# Nanobody design against a formylglycine-generating enzyme family protein

The target is a formylglycine-generating enzyme family protein from the Bacteroidota/Chlorobiota group, possibly a single domain of it.

Target sequence: MKKLTLFLLTCFFVTNITAQTKPQIEWVNIPGGIFIMGSDTGEVNRHDDEAQLQVTISAFKMSKYEITFEQYNMFCKATGKVKPDDKGWGQGKHPVINVSWDDANAFSEWMGCRLPTEAEWEYACRAGSDTPFNTGDNLTTSQANYDGNYPYNNNVKGKYLKKTLAVGSFAPNAFGLYDMHGNVWEWCSDFYSDYSLDLQTNPKGPSSGKYRVRRGGGWGDSSQACRSAFRDSGDPSGSGTGIGFRIVTNN

Starting nanobody, numbered sequentially along the chain: QVQLQESGGGLVQAGGSLRLSCAASGGTFSEFNMAWFRQAPGKAREFAAGISWDGDSTDYEDSVKGRFTISRDNAKNTMYLQMNSLKPEDTAVYYCAAKSYGGFTSLTIISHYDYWGKGTQVTVSS

Modelled complex:
């Protein structure tokens, strides 16, 4: 009687845990540090919204990859949310696309995690570099998934795949993060606004705004849009086939 | 060098309509994301409407949504802004703008636009 009752409670607890099973995340430990956010005035294709500022970042963990369809579909199953369209490019290890900022934020909160701040994202992307890309002064389509018909700074043309690739198809940066350039744009927590040029520690952006920040560039963008300093934005309810996200958590 | 020329501005009564045109030359029009920005008296230049290089994506400032329609004709190298149900608050200089590239980047960020027309005045009387 007591063993059967414990078995029924264990089965009920197991079935409830299975219905709420969370996806596995491969985490990278990001060390705390100080970096220069934004681009030098001499950086080719610099935009005026990339003014440089010094930022102090506390240590945190970042997902090694963009969130995949395999991971996001577990969220959809657990919550009853409709699965986003994959365009027939495949699910599994492809980054999730056709997710809004609201969708990405809801997934992050369901995980007990958060979206990166814009500053955390650029710090992690640079991984100590001060060059336009974490690969140096240039980027090629052997290093990232972007529109290779539009190379940076008169570089050679490359491939244009017109779709996402499975995460981790290229070499990681010095922190061990994959696909920080290209594949999909990545939602950040901040509202888009001009930078404050004061010294900042763990900046979170303004407390209100209209558009949320996106970073990194996507499969359909020119190489210049994939620069570490390049800033984009979108309506938090909007989505697209070139837009996904990754997540972070505090140490 | 890309050059942009606006036309179709003028004086119109409130509730009326205007159609702005932006003719482009000196580049490959079908590769550019484009937008209309407007500057009301005493205000900063602000996003009004944007359109992707292929015409498949558009974006609008909230105050013009449902009244303004942006379109493009890549065969004619021309972008349009159909402005219906005009209000005195729509009084501004309207600027055509183009990026030096296409892709999925936001249509709304003024600093992303490399090429600008000289503007056309729209005046809406009450």
């Amino acid at each position: 009687m007591k063993k059967l009752t414990l078995f029924l409670l264990t089965c009920f607890f197991v079935t409830n845990i299975t219905a709420q099973t969370k996806p596995q995340i491969e985490w990278v430990n990001i060390p705390g540090g100080i970096f220069i956010m934004g681009s030098d005035t001499g950086e080719v294709n610099r935009h005026d919204d990339e003014a440089q500022l010094q930022v102090t970042i506390s240590a945190f963990k970042m997902s090694k990859y963009e969130i995949t369809f395999e991971q996001y579909n577990m969220f959809c199953k657990a919550t009853g949310k409709v699965k986003p369209d994959d365009k027939g490019w495949g699910q599994g290890k492809h980054p999730v696309i056709n997710v809004s900022w609201d969708d990405a934020n809801a997934f992050s909160e369901w995980m007990g995690c958060r979206l990166p701040t814009e500053a955390e994202w650029e710090y992690a992307c640079r991984a100590g570099s001060d060059t336009p890309f974490n690969t140096g002064d240039n980027l090629t389509t052997s290093q990232a998934n972007y529109d290779g018909n539009y190379p940076y700074n008169n570089n050679v043309k490359g491939k244009y795949l017109k779709k996402t690739l499975a995460v981790g198809s290229f070499a990681p940066n010095a922190f061990g993060l994959y696909d920080m350039h290209g594949n999909v744009w990545e939602w950040c927590s901040d509202f888009y606004s001009d930078y404050s040029l004061d010294l900042q520690t763990n900046p979170k952006g303004p407390s209100s705004g209209k558009y949320r920040v996106r970073r990194g560039g996507g499969w359909g963008d020119s190489s210049q849009a994939c620069r570490s300093a390049f800033r984009d934005s979108g309506d938090p309810s909007g989505s697209g086939t070139g837009i996904g996200f990754r997540i972070v958590t505090n140490n | 060098q890309v050059q942009l020329q606006e036309s179709g501005g003028g004086l119109v009564q409130a509730g009326g309509s205007l159609r702005l045109s932006c003719a482009a030359s000196g580049g490959t029009f079908s590769e550019f994301n484009m937008a209309w920005f407007r500057q009301a008296p005493g205000k900063a230049r602000e996003f009004a409407a944007g359109i992707s290089w292929d015409g498949d994506s558009t974006d609008y400032e909230d105050s013009v949504k449902g009244r303004f329609t942006i379109s493009r004709d890549n065969a004619k190298n021309t972008m349009y802004l159909q402005m219906n149900s005009l209000k005195p608050e729509d009084t501004a200089v309207y600027y055509c703008a183009a990026k030096s590239y296409g892709g999925f980047t936001s249509l709304t960020i003024i600093s992303h636009y490399d090429y600008w027309g000289k503007g056309t005045q729209v005046t809406v009387s009450s």

All structures and binding outcomes here are computed predictions, untested by experiment.

## Round 1

Swapping Y101→L, S106→F and H112→F in the nanobody's CDR3 is predicted to diminish binding sharply. In the starting design, Y101 rests against target Q224, and S106's backbone hydrogen-bonds to target D232. H112 lies against target H47, F230 and D232 and hydrogen-bonds to the R231 backbone, which a phenylalanine side chain cannot do. The variant has no reliable placement, so its contacts are unknown and the starting design remains the incumbent.

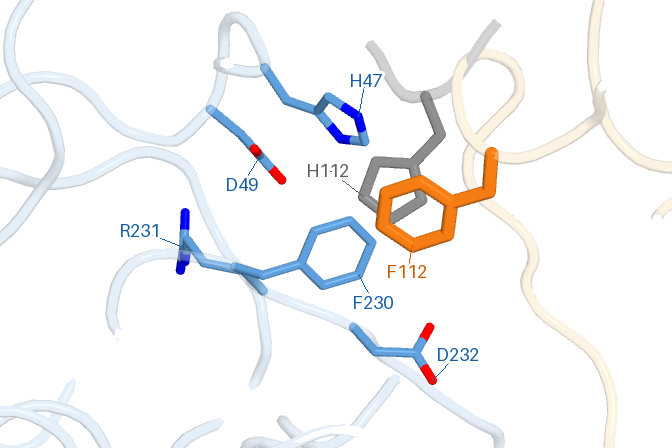
H112→F near target H47, F230, R231 and D232, with the old side chain gray, the new one orange and target residues blue. In every panel, a dashed line is a polar contact in that particular model; the text goes by what most predictions agree on, which may be fewer bonds.

## Round 2

With E31→M, Y101→L, S106→Y and I109→E, predicted binding falls steeply. E31, in CDR1, only grazes target Y150, while I109 sits against target Y192 and D232. Glutamate there might repel D232, and tyrosine might crowd position 106, but the variant docks too uncertainly to confirm either idea.

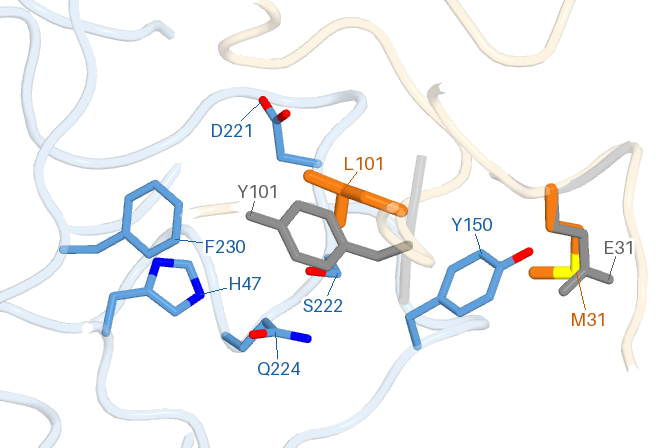
Y101→L and E31→M, overlaid on the earlier design's pose, near target Y150, S222 and Q224.

## Round 3

F104→W, S106→E, I109→L and S111→N together are expected to diminish binding greatly. The incumbent's F104 lies along target W219, G220 and D221, with backbone hydrogen bonds to R214 and D221, and S111 hydrogen-bonds to target D49. No dependable complex emerges. Extra bulk at 104 and a negative charge at 106, beside target D232, are both plausible causes.

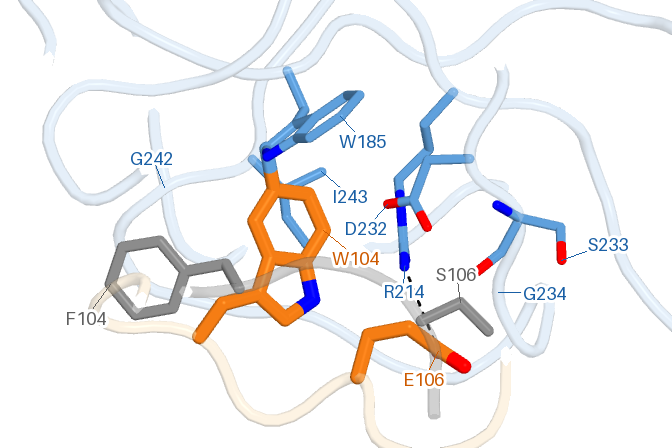
F104→W and S106→E near target W185, R214 and D232.

## Round 4

A large drop in predicted binding follows Y101→L, G103→L, F104→I and H112→V. Before the swaps, G103 brushes target G220 and D221. The variant gives up glycine's flexibility and the rings at 101, 104 and 112 all at once, and with its position unresolved, no single swap can be blamed.

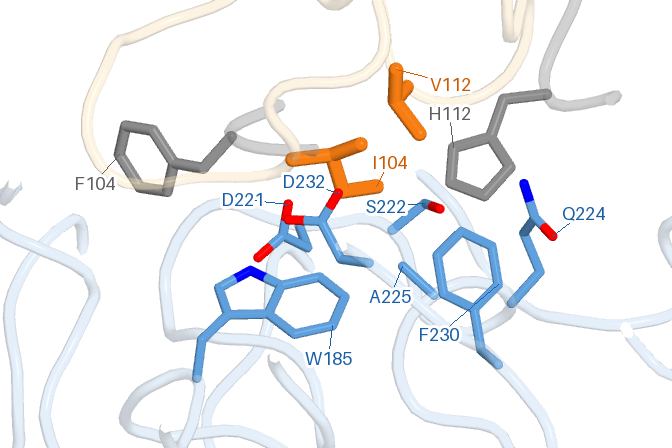
F104→I and H112→V near target W185, D221, F230 and D232.

## Round 5

The set E31→W, G103→A, I109→W and H112→D is predicted to diminish binding severely. Again the model cannot settle on an arrangement. Aspartate at 112 would bring a negative charge close to target D232, and tryptophan may be too large for the space I109 fills beside target Y192.

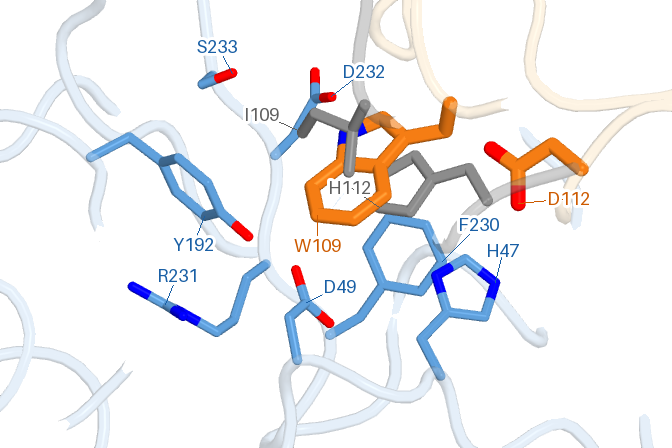
I109→W and H112→D near target D49, Y192, F230 and D232.

## Round 6

On its own, T108→H is predicted to boost binding. Threonine leans on target Y211. Histidine keeps that contact and also reaches target S233, touching it and forming a hydrogen bond, so a longer polar ring seems to suit this spot.

Elsewhere, the binder's T105 gains a backbone hydrogen bond to target D221, S106 adds a hydrogen bond to target D232, and S111 meets target D48. F104 loses its backbone bond to target R214. The H108 design becomes the incumbent.

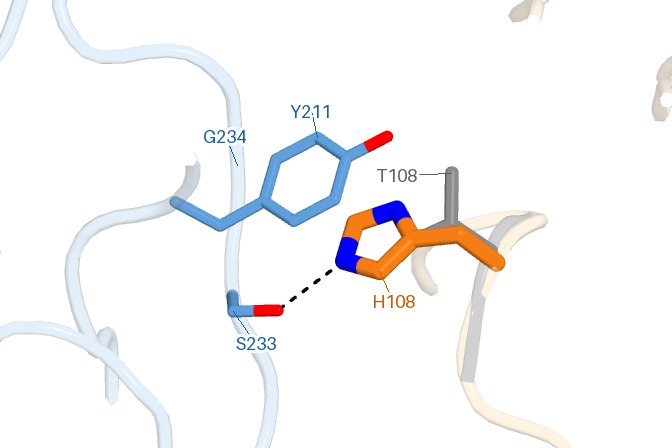
T108→H beside target Y211, S233 and G234.

## Round 7

I109→T leaves predicted binding about the same. Isoleucine's firm contact with target Y192 and D232 gives way to glancing ones with D49, Y192, D232 and S233, and T105's backbone bond to target D221 disappears. Close packing at 109 therefore appears dispensable. The incumbent keeps I109.

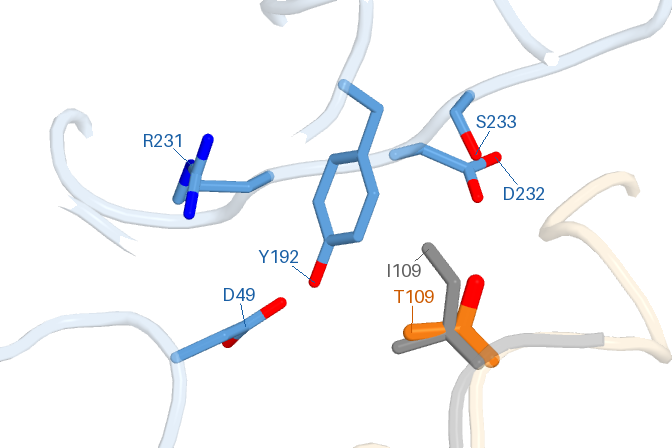
I109→T near target D49, Y192, D232 and S233.

## Round 8

Combining D59→Y, Y101→F, F104→I and T105→H is predicted to diminish binding heavily. Position 59, in CDR2, loses its hydrogen bond to target Y211. F101 only skims target S222, where tyrosine met both S222 and Q224. I104 loses the contacts with target W219 and G220 and the backbone bond to D221.

H105 stays against target W185 but trades F230 and D221 for R214 and I243, while H112 slips off target D232. These losses apparently outweigh a new salt bridge from framework E61 to target K210.

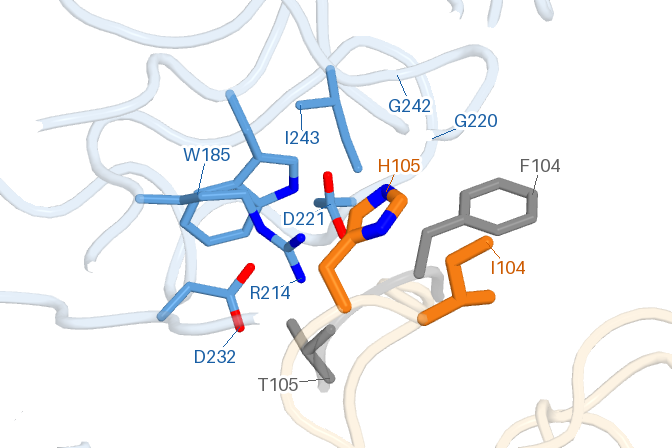
T105→H and F104→I near target W185, R214, G220 and D221.

## Round 9

Predicted binding gets a boost from E31→I, S57→R, Y101→L and S111→A. Leucine retains tyrosine's contacts with target S222 and Q224 and adds Y150, a good partner for an aliphatic side chain. A111 still touches target D48 and D49 without serine's hydrogen bond. I31 gives up the hydrogen bond that E31 makes to target Y150 in the incumbent, position 57 has no lasting contact before or after, and T105 loses its backbone bond to target D221.

L101 is a plausible contributor, though it is not isolated. Its presence here suggests that rounds 1, 2 and 4 suffer from their other swaps. All four changes enter the incumbent.

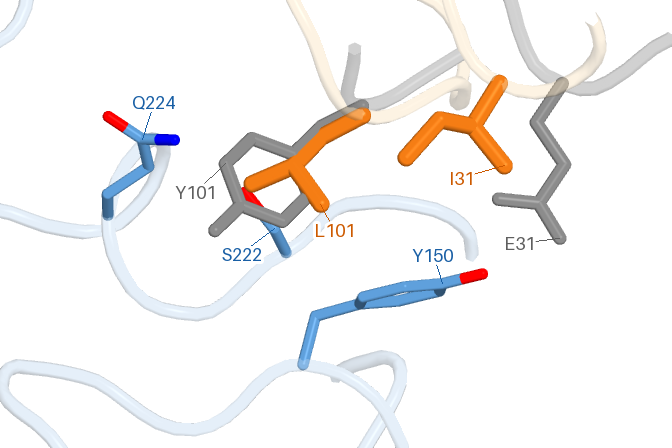
Y101→L and E31→I beside target Y150, S222 and Q224.

## Round 10

L101→V, S106→F and I109→Y are together expected to diminish binding drastically. No trustworthy pose remains. Valine has less reach toward target Y150, S222 and Q224, and phenylalanine lacks the hydroxyl that S106 offers target D232. Large rings at both 106 and 109 may also crowd that part of the surface.

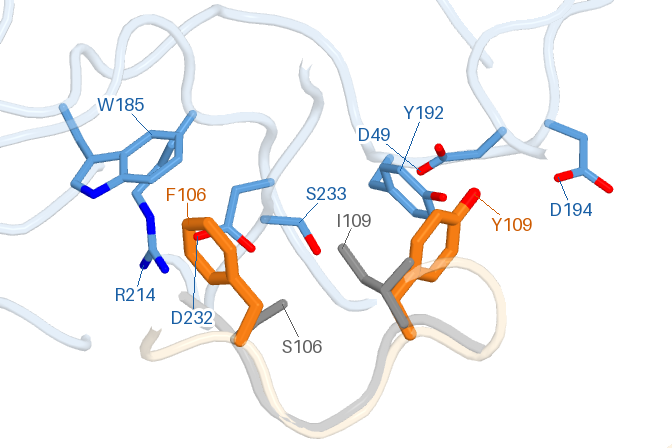
I109→Y and S106→F, overlaid on the earlier design's pose, near target Y192, D232 and S233.

## Round 11

The swaps L101→T, F104→V and D114→L are predicted to diminish binding. T101 keeps target Y150 but loses S222 and Q224. V104 holds the backbone bond to target D221 but no longer covers W219 and G220. Position 114 makes no consistent contact either way, so the shorter side chains at 101 and 104 are the likelier cause.

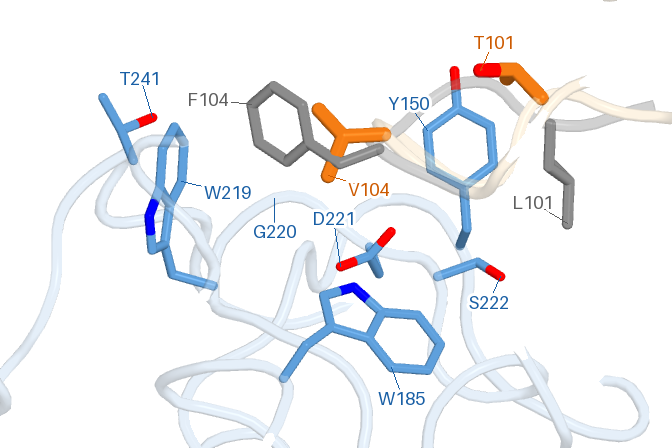
F104→V and L101→T near target Y150, W219, G220 and S222.

## Round 12

G103→S makes no appreciable difference to predicted binding. Where glycine only brushes target G220 and D221, serine settles against G220 and hydrogen-bonds to both through its backbone. F104 also regains its backbone bond to target R214 and touches D221 and T241. The contacts do not explain why this brings no gain, and the incumbent keeps G103.

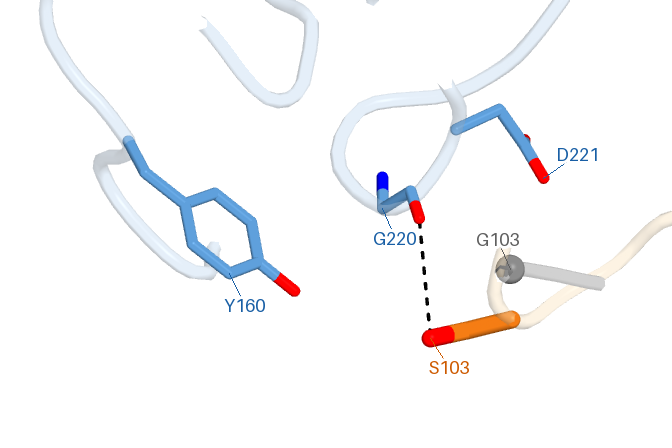
G103→S beside target Y160, G220 and D221.

## Round 13

After L101→I, predicted binding is essentially unchanged. Isoleucine touches target Q224 but loses Y150 and S222, while T105 recovers its backbone bond to target D221, perhaps compensating. Either isomer seems acceptable, and L101 stays.

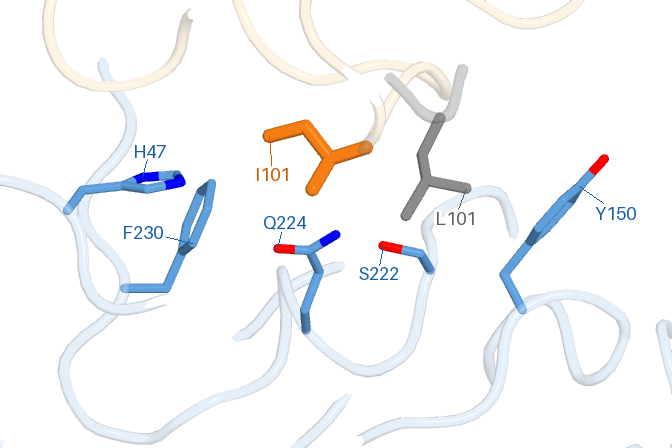
L101→I near target Y150, S222 and Q224.

## Round 14

D59→S, L101→F and H112→R are predicted to diminish binding by a wide margin. Position 59 loses a faint contact with target Y211, and F101 keeps target Y150 and S222 but misses Q224. R112 loses target D232, yet retains H47, F230 and the R231 backbone bond, and adds a hydrogen bond to H47 and salt bridges to D49 and E50. Binder E61 also pairs with target K210, and F104 reaches target G242. These contacts do not account for so large a decline.

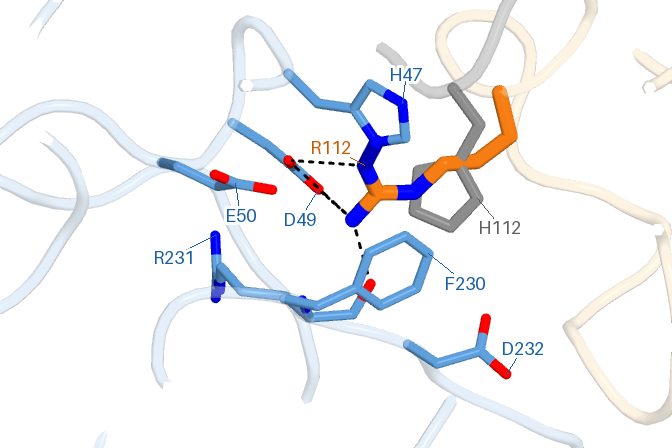
H112→R among target H47, D49, E50, F230 and R231.

## Round 15

Predicted binding plunges with L101→Y, H108→S, I110→R and A111→S, and the variant cannot be placed with any certainty. Positions 101 and 111 return to their starting residues. Serine at 108 is probably too short to span target Y211 and S233 as histidine does, and arginine adds charge where I110 has no stable target contact. Their separate effects are unknown.

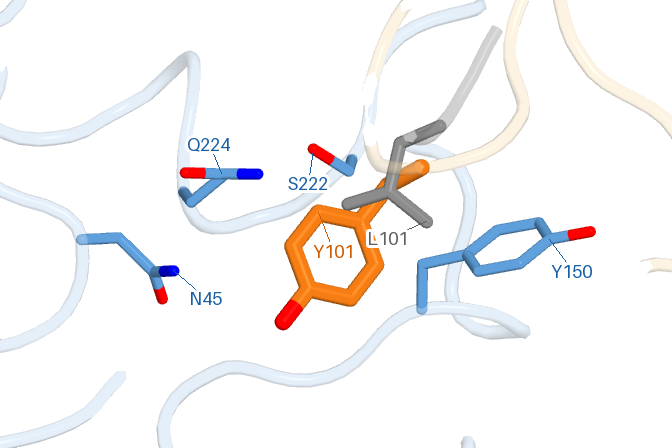
L101→Y near target N45, Y150, S222 and Q224.

## Round 16

Together, N33→D, S100→Y and G102→P are predicted to boost binding. None of the old residues has a persistent target contact, and neither does D33. Y100 now hydrogen-bonds through its backbone to target Q224. P102 nestles against target Y150 and S222 and forms a main-chain hydrogen bond with S222. Proline may stiffen CDR3 in a shape that fits this surface, though the swaps are not tested separately. The variant becomes the incumbent.

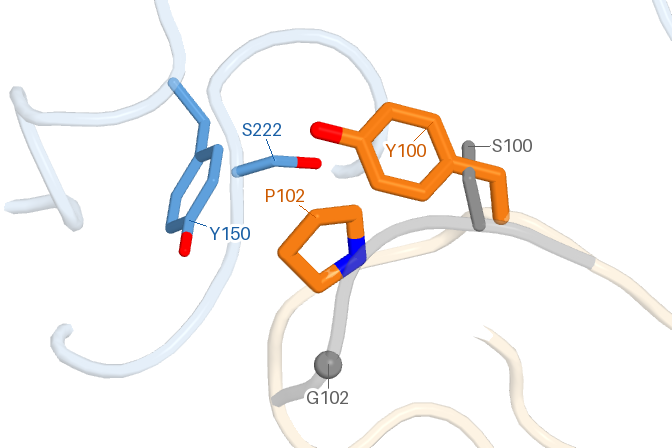
G102→P and S100→Y beside target Y150 and S222.

## The resulting design

The round 16 design is the best overall, with a confidently modelled interface and far better predicted binding than the start. It carries E31→I, N33→D, S57→R, S100→Y, Y101→L, G102→P, T108→H and S111→A.

Final nanobody: QVQLQESGGGLVQAGGSLRLSCAASGGTFSIFDMAWFRQAPGKAREFAAGISWDGDRTDYEDSVKGRFTISRDNAKNTMYLQMNSLKPEDTAVYYCAAKYLPGFTSLHIIAHYDYWGKGTQVTVSS

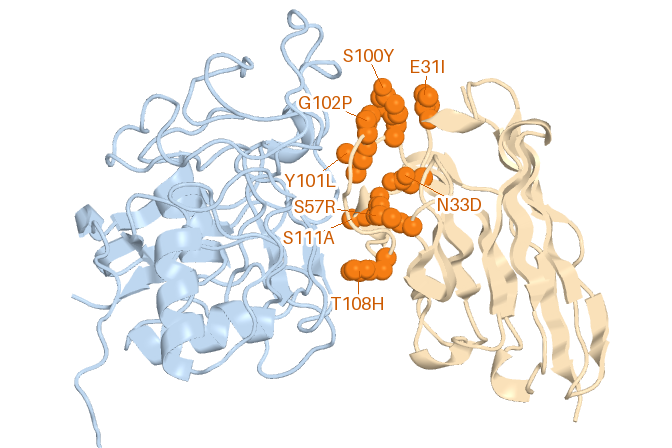
The final complex, with the target pale blue, the binder pale orange and side chains that differ from the start as orange spheres.

## What this target wants from a binder

The predictions favor an interface carried by CDR3, supported by salt bridges from framework E61 and D62 to target K210. They favor leucine or isoleucine at 101, with L101 finally resting against target H47, Q224 and F230. Beside it, Y100 and P102 make backbone bonds to target Q224 and S222. F104 supplies a flat ring against target W219 and G220, and T105 a compact side chain against W185 and F230.

Further along, the models favor a small polar S106 at target D232, and histidines at 108, for target Y211 and S233, and at 112, for target H47, F230 and the R231 backbone. H108 is the only improvement isolated by a single swap. Position 109 accepts isoleucine or threonine, and 103 glycine or serine.

The predictions argue against replacing F104 or H112, putting bulky or acidic residues at 106, and placing large rings or glutamate at 109, although all of these are tested only alongside other swaps. Extra hydrogen bonds and salt bridges do not by themselves ensure better predicted binding.